# Fitting a nanobody to a BrnT family toxin

The nanobody covers a surface made of β-strands, a neighbouring helix and adjoining loops on a BrnT family toxin from Eggerthellaceae. All structures and outcomes here are computed, so statements about binding describe the quality of a predicted interface, untested by experiment.

Target sequence: MRFEYDQAKSKANLEKHGIDFEEGQRLWGDRNYIQFLVRCRGEERHGILARYGGAVWLAVITYRGSRTRIISIRKATAKEVSIYDKANNR

Starting nanobody: QVQLVESGGGLVQAGGSLRLSCAASGSSSIAVAMGWYRQAPGKQRELVATIGQYGETLYADSVKGRFTISRDNAKNTVYLQMNSLKPEDTAVYYCRHLFVYGLNPREYWGQGTQVTVSS

The predicted pose of the binder on its target:
């Protein structure tokens, strides 16, 4: 999988949420990650819920050709952790 | 309006095999998880097997090595191949599909299909 992102946004994400978009690529290493549509109007955006470093994270992405563009990453809320757990029967 | 349609249950001799199917209609999205659960008379519903969006599986210990879950994303369908059936596998089997729409989880269940294993 090939990733792209805006360097300034990655740096801001690190300052705000404790993870930059380079480290955030490790979310795709969770064999149980789920992907779902979060915005269908205009350029489609997808949500990724994945476990990394003892926490569940939500990434927002879009696809551009064969590249995956990372838009934002933050820790999942309790509700979002519940979605991840339900999908993985935990 | 998602609807789940189950098939494949019935009566079978111990040691026999059955294949359950459960198709979802009425959704343009693919379920993020699918699974099979069962409920014997007087018992609580229990997990049998689940399969995730990318094919990762989980089985109850009681069915490992005998049952195989699979999914067909093009048909939005989950299958359960049940081999080496035992009388204790007798139950109503329910399929489950989990969808997520804009961070809203929606869980759908089938009506149940009876599996009866005679000794």

Numbering is sequential along each chain and follows no antibody scheme. Target residues are marked as such, and all others belong to the nanobody. Each trial modifies and is compared with the template, the best design so far.

## The target's strands and helix

Trial 1. What does Gln53Tyr do in CDR2?

Prediction: The variant ranks far worse. Gln53 hydrogen-bonds to the backbone of target Gln35, whereas tyrosine finds no stable contact and the nanobody docks differently. A flexible amide probably reaches this strand more easily than a ring does.

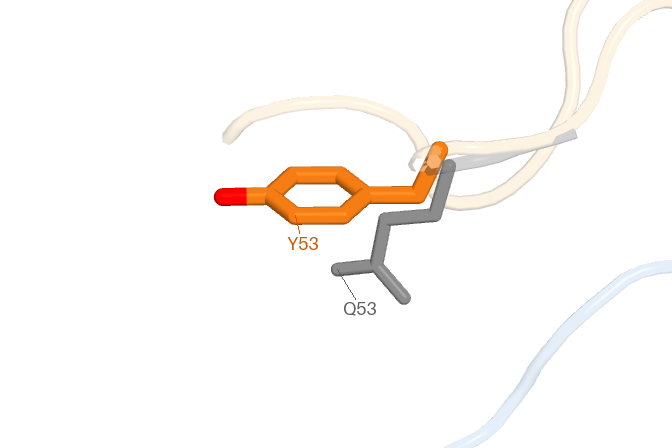
Gln53Tyr, with the old binder laid onto the new pose, the old side chain gray and the new orange; target residues, blue elsewhere, are too distant to draw. In every panel, a dashed line is a polar contact in that particular model; the text goes by what most predictions agree on, which may be fewer bonds.

Trial 2. How do Val100Met and Leu103Phe fare together in CDR3?

Prediction: The pair is predicted to strengthen binding, and both enter the template. Methionine keeps valine's contacts with target Phe36 and Ile83. Phe103 still touches target Phe36 and Leu58, and trades target Glu80 for target Val38. Larger nonpolar side chains may fill this hydrophobic patch better, outweighing the loss of Gly102's backbone hydrogen bond with target Leu37. Neither replacement can be credited alone.

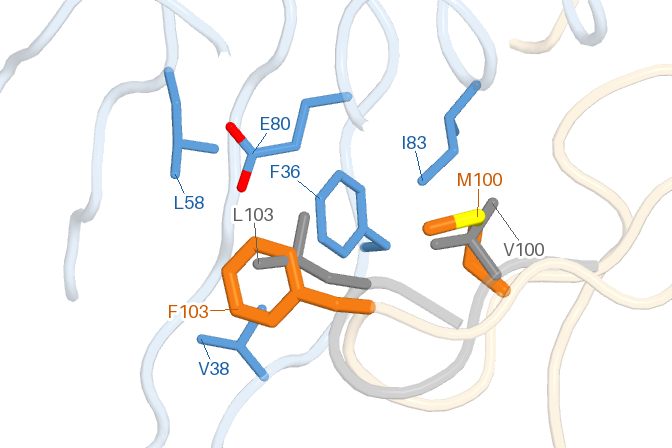
Val100Met and Leu103Phe with target Phe36, Val38, Leu58, Glu80 and Ile83.

Trial 3. What follows from Leu98Trp in CDR3?

Prediction: The predicted effect is strongly negative. Leucine rests against target Lys86 and Ala87 on the helix. Tryptophan keeps the alanine contact but leaves the lysine for target Ile34 and Ile83. Its bulk may fit poorly between helix and strand.

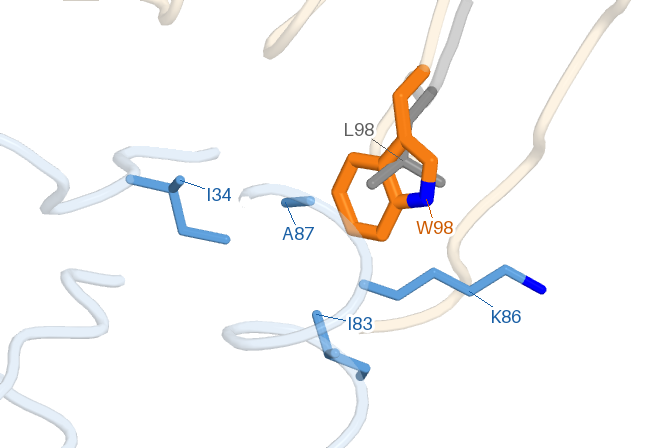
Leu98Trp with target Ile34, Ile83, Lys86 and Ala87.

## CDR2 and CDR3

Trial 4. What happens with Tyr54Phe in CDR2 and Gly102Arg in CDR3?

Prediction: This design scores below the template. The pose changes, and residue 54 moves from target Tyr33 to target Ile34 and Phe36. Gly102 only grazes the strand, while arginine ends up near target Arg31. Repulsion between like charges could contribute, as could the missing hydroxyl.

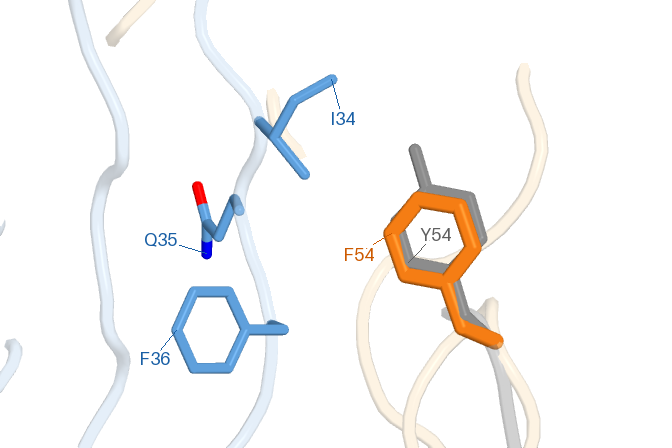
Tyr54Phe, with the old binder laid onto the new pose, beside target Ile34, Gln35 and Phe36.

Trial 5. How does Glu56Asp in CDR2 combine with Leu98Ile?

Prediction: Together they are predicted to diminish binding. Glu56 merely brushes target Arg31 and Asn32, while aspartate forms a salt bridge with the first and lies against the second. However, isoleucine loses leucine's contact with target Ala87, and Arg96 loses its hydrogen bond to the backbone of target Lys86. The losses on the helix seem to outweigh the gains on the loop.

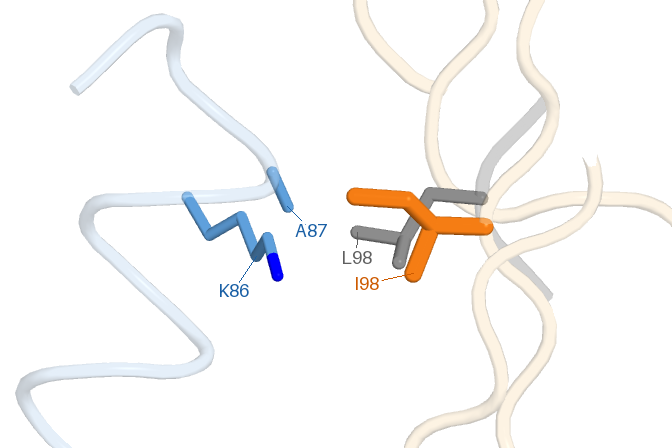
Leu98Ile with target Lys86 and Ala87.

## CDR1 opposite the helix

Trial 6. What comes of Ala33Val in CDR1 with Gly102Thr?

Prediction: The pair ranks far worse. In the template, Ala33 sits against target Ala87 and Gly102 skims the strand. The variant has no reliable placement, so its contacts cannot reveal which replacement is responsible.

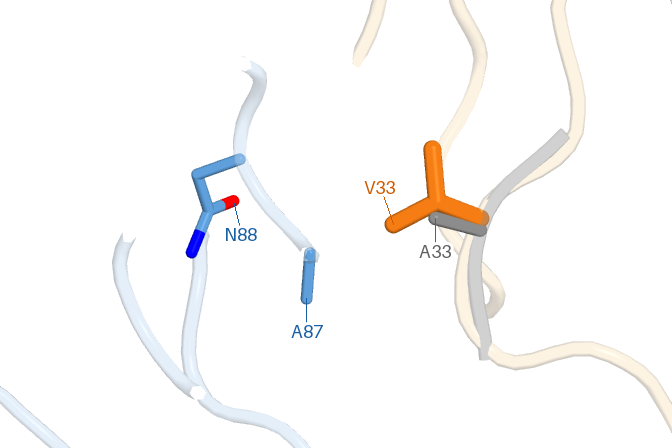
Ala33Val laid onto the earlier pose, with target Ala87 and Asn88.

Trial 7. What does Ala33Val do alone?

Prediction: It scores far below the template. Again the docking is uncertain, so valine is enough to cause a large drop, and the effect of Gly102Thr remains unknown. The space facing target Ala87 is probably too tight for a branched side chain.

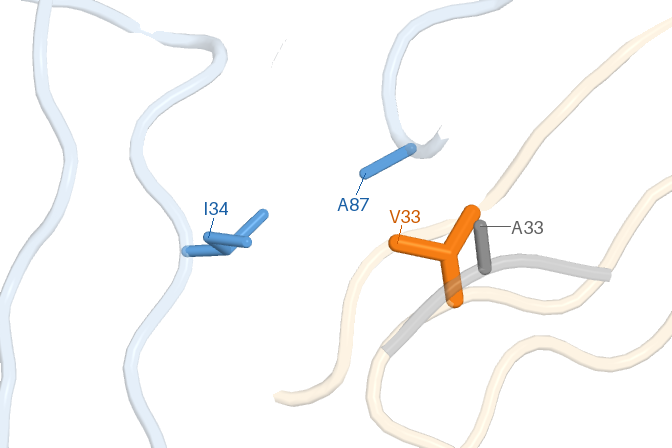
Ala33Val with target Ile34 and Ala87.

## CDR2 and the target's C-terminal end

Trial 8. How do Gln53Phe and the CDR3 replacement Arg96Glu fare?

Prediction: They are predicted to weaken binding greatly. The original side chains hydrogen-bond to the backbone at target Gln35 and Lys86, respectively. In a shifted pose, Phe53 touches target Ile34 and makes a backbone hydrogen bond with target Ala87, while Glu96 forms a salt bridge with target Lys86. CDR2 gains further hydrogen bonds, but Ala33 and Leu98 both leave target Ala87. The new polar contacts apparently cannot make up for the original fit.

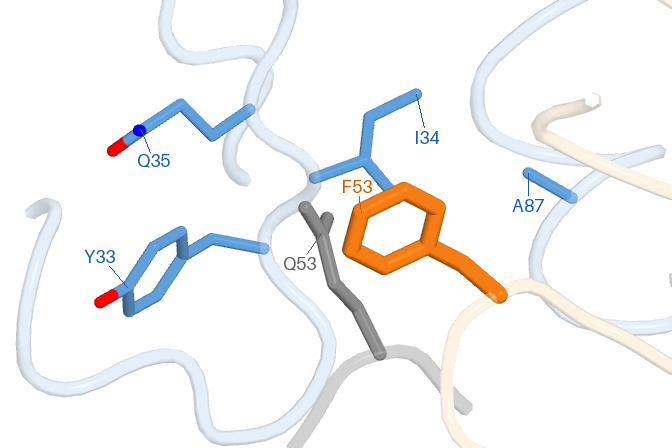
Gln53Phe with target Tyr33, Ile34, Gln35 and Ala87.

Trial 9. What is the effect of Thr50Ser in CDR2?

Prediction: The predicted effect is positive, and Ser50 joins the template. Threonine leans against target Asn89, whereas serine hydrogen-bonds to it, perhaps because the hydroxyl turns more freely without a neighbouring methyl. Val32 also gains contact with target Ile34, and Glu56 forms a salt bridge with target Arg31.

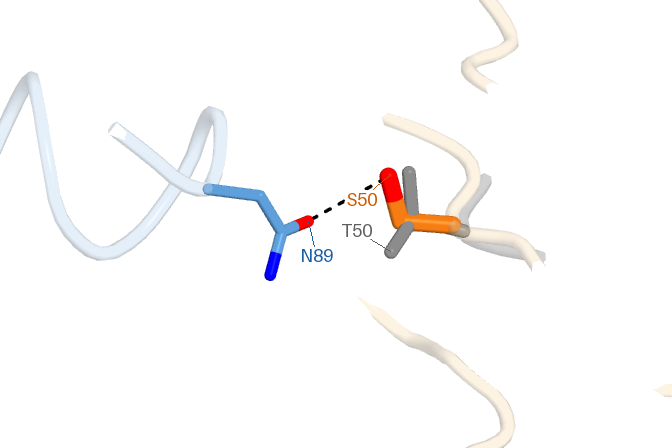
Thr50Ser with target Asn89.

## Along the target strand

Trial 10. Where does Gly102Pro rank?

Prediction: It falls far below the template. Glycine lightly touches target Phe36, Leu37 and Val38, but proline holds no lasting contact and the nanobody sits differently. Its ring may prevent a backbone shape that CDR3 uses here.

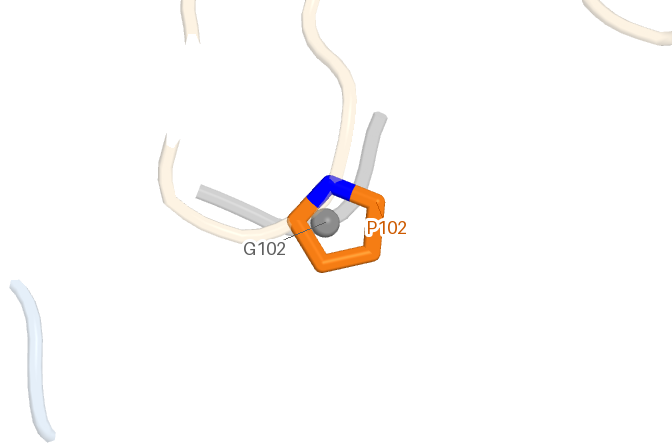
Gly102Pro, with the old binder laid onto the new pose and no target residue near enough to draw.

Trial 11. What happens with Tyr54Val and Met100Phe?

Prediction: The combination ranks far worse. In the template, Tyr54 meets target Tyr33, and Met100 meets target Phe36 and Ile83. The variant cannot be placed with confidence. Valine may be too short or phenylalanine too rigid, but this trial does not separate them.

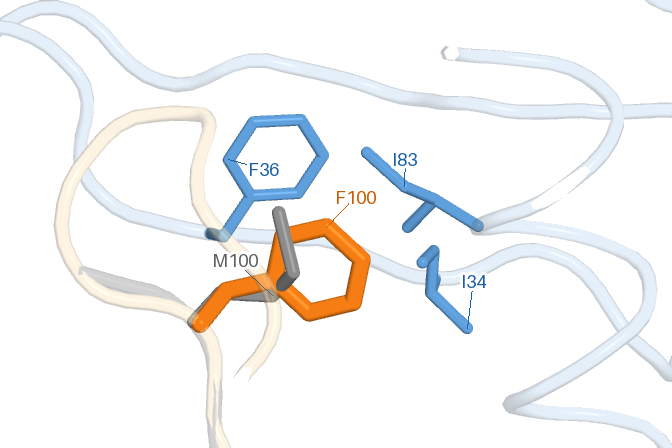
Met100Phe laid onto the earlier pose, with target Ile34, Phe36 and Ile83.

Trial 12. What about Tyr54Arg with Met100Thr?

Prediction: This pair is predicted to diminish binding sharply. Arginine stays against target Tyr33 and adds a hydrogen bond to it, while threonine retains target Phe36 and Ile83. Phe103 gains contacts with target Lys79 and Glu80. These contacts do not explain the drop, though a short, polar threonine may suit the hydrophobic patch poorly.

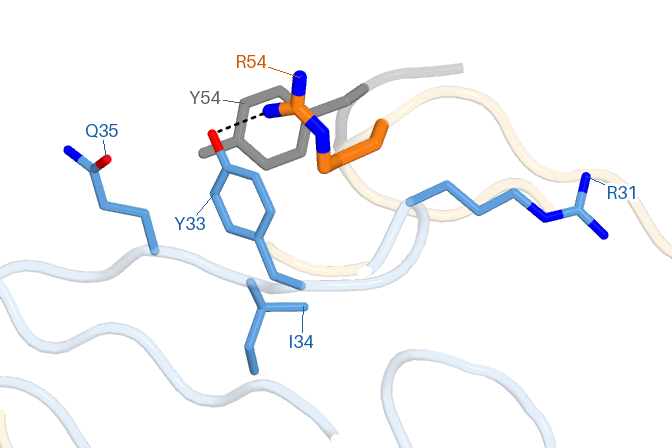
Tyr54Arg with target Arg31, Tyr33, Ile34 and Gln35.

Trial 13. How does Gly102Asp compare with the template?

Prediction: It ranks worse. Where glycine hardly engages the strand, aspartate touches target Val38 and Arg39 and hydrogen-bonds to the backbone of target Leu37 and Arg39. Tyr101 gains contact with target Leu37, while Gln53 loses its packing against target Gln35. The added contacts leave the result unexplained; stripping water from a carboxylate is one possible cost.

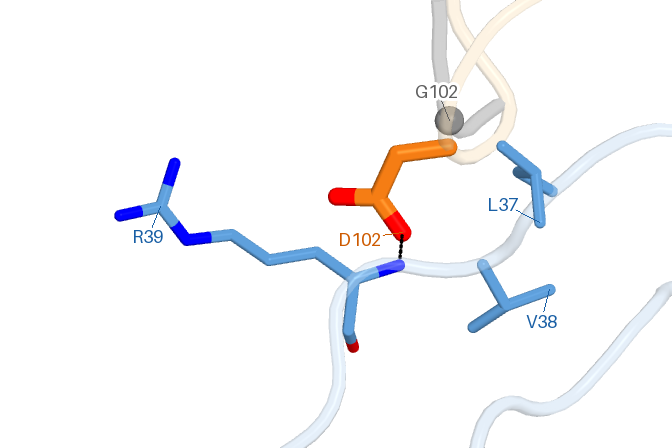
Gly102Asp with target Leu37, Val38 and Arg39.

## The helix end and nearby loops

Trial 14. What does Arg96Ala do?

Prediction: It is predicted to weaken binding. Alanine cannot supply arginine's hydrogen bond to the backbone of target Lys86 and only brushes target Arg90. Framework residues Tyr37 and Leu47 move from target Asn89 to target Arg90, and Val32 leaves target Ile34. Arginine's long reach may help align the helix end with the nanobody.

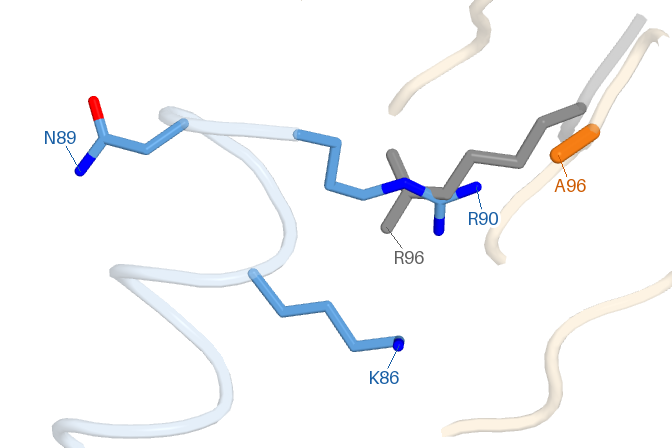
Arg96Ala with target Lys86, Asn89 and Arg90.

Trial 15. What comes of Ala33Gly with Tyr54Arg?

Prediction: The pair is predicted to boost binding, and both are carried forward. Glycine has less contact with target Ala87 than alanine does, but Val32 now settles against that residue, and Ser50 against target Asn89. Arg54 keeps tyrosine's contact with target Tyr33, hydrogen-bonds to its backbone and also touches target Arg31. Removing a methyl may allow a closer approach, although neither replacement is isolated. Since arginine is tolerated here, Met100Thr becomes the likelier cause of the drop in trial 12.

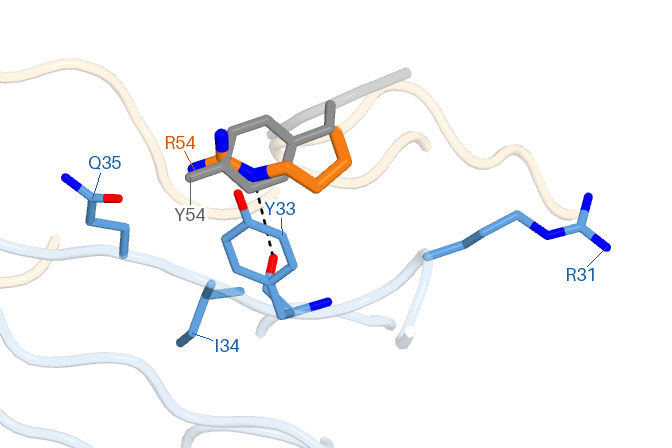
Tyr54Arg beside target Arg31, Tyr33, Ile34 and Gln35.

## The hydrophobic patch under CDR3

Trial 16. What is the effect of Phe103Tyr?

Prediction: The predicted effect is roughly neutral, and the template keeps phenylalanine. Both rings lie against target Phe36, Val38 and Leu58, so the hydroxyl appears to add little and cost little.

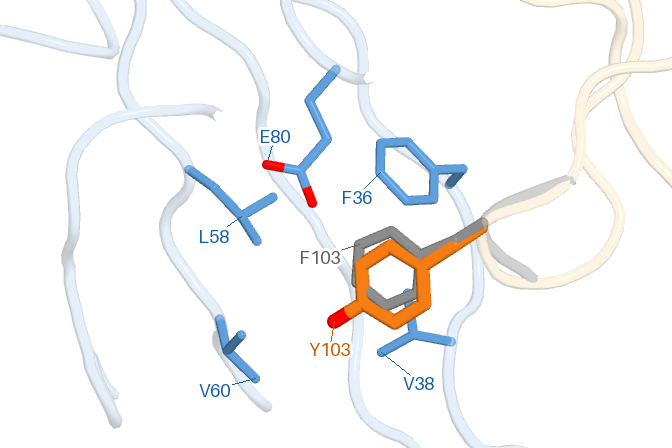
Phe103Tyr with target Phe36, Val38, Leu58, Val60 and Glu80.

Trial 17. How does Phe103Gln fare?

Prediction: It scores far below the template. The pose shifts, and glutamine loses target Leu58 and only skims target Phe36, Val38 and the helix. A polar amide is probably a poor substitute for a ring on this nonpolar surface.

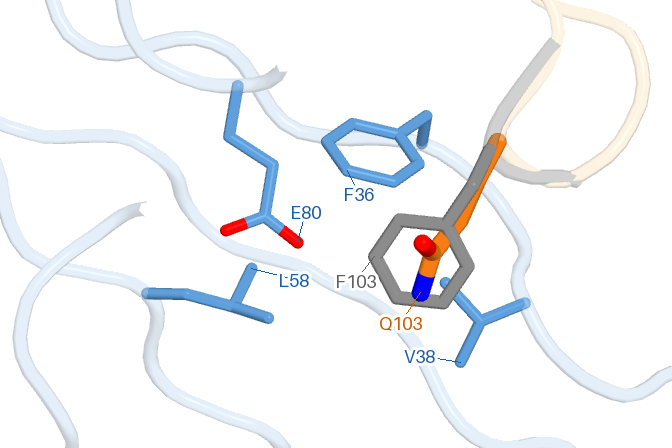
Phe103Gln with target Phe36, Val38, Leu58 and Glu80.

## The whole interface

The best design comes from trial 15 and carries Ala33Gly, Thr50Ser, Tyr54Arg, Val100Met and Leu103Phe. It ranks far better than the start, and its interface is predicted with confidence.

Final nanobody: QVQLVESGGGLVQAGGSLRLSCAASGSSSIAVGMGWYRQAPGKQRELVASIGQRGETLYADSVKGRFTISRDNAKNTVYLQMNSLKPEDTAVYYCRHLFMYGFNPREYWGQGTQVTVSS

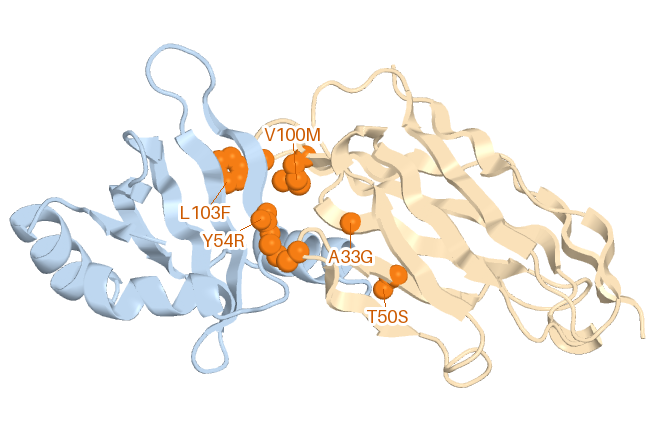
The final complex, with the target pale blue, the nanobody pale orange and side chains that differ from the start as orange spheres.

The predictions favor a nonpolar CDR3 face over target Phe36, Val38, Leu58 and Ile83, supplied by Met100, Pro105 and phenylalanine or tyrosine at 103, with Leu98 against the helix. Around it, they favor long polar side chains that reach the target backbone: Gln53 to target Gln35, Arg54 to target Tyr33 and Arg96 to target Lys86. Glu56 pairs with target Arg31, while Ser50, Tyr37 and Leu47 meet target Asn89.

They also favor a very small residue at 33 and glycine at 102. They disfavor aromatic rings at 53 or 98, valine at 33, glutamine at 103 and the removal of Arg96, as well as extra polar contacts gained at the expense of packing on the helix.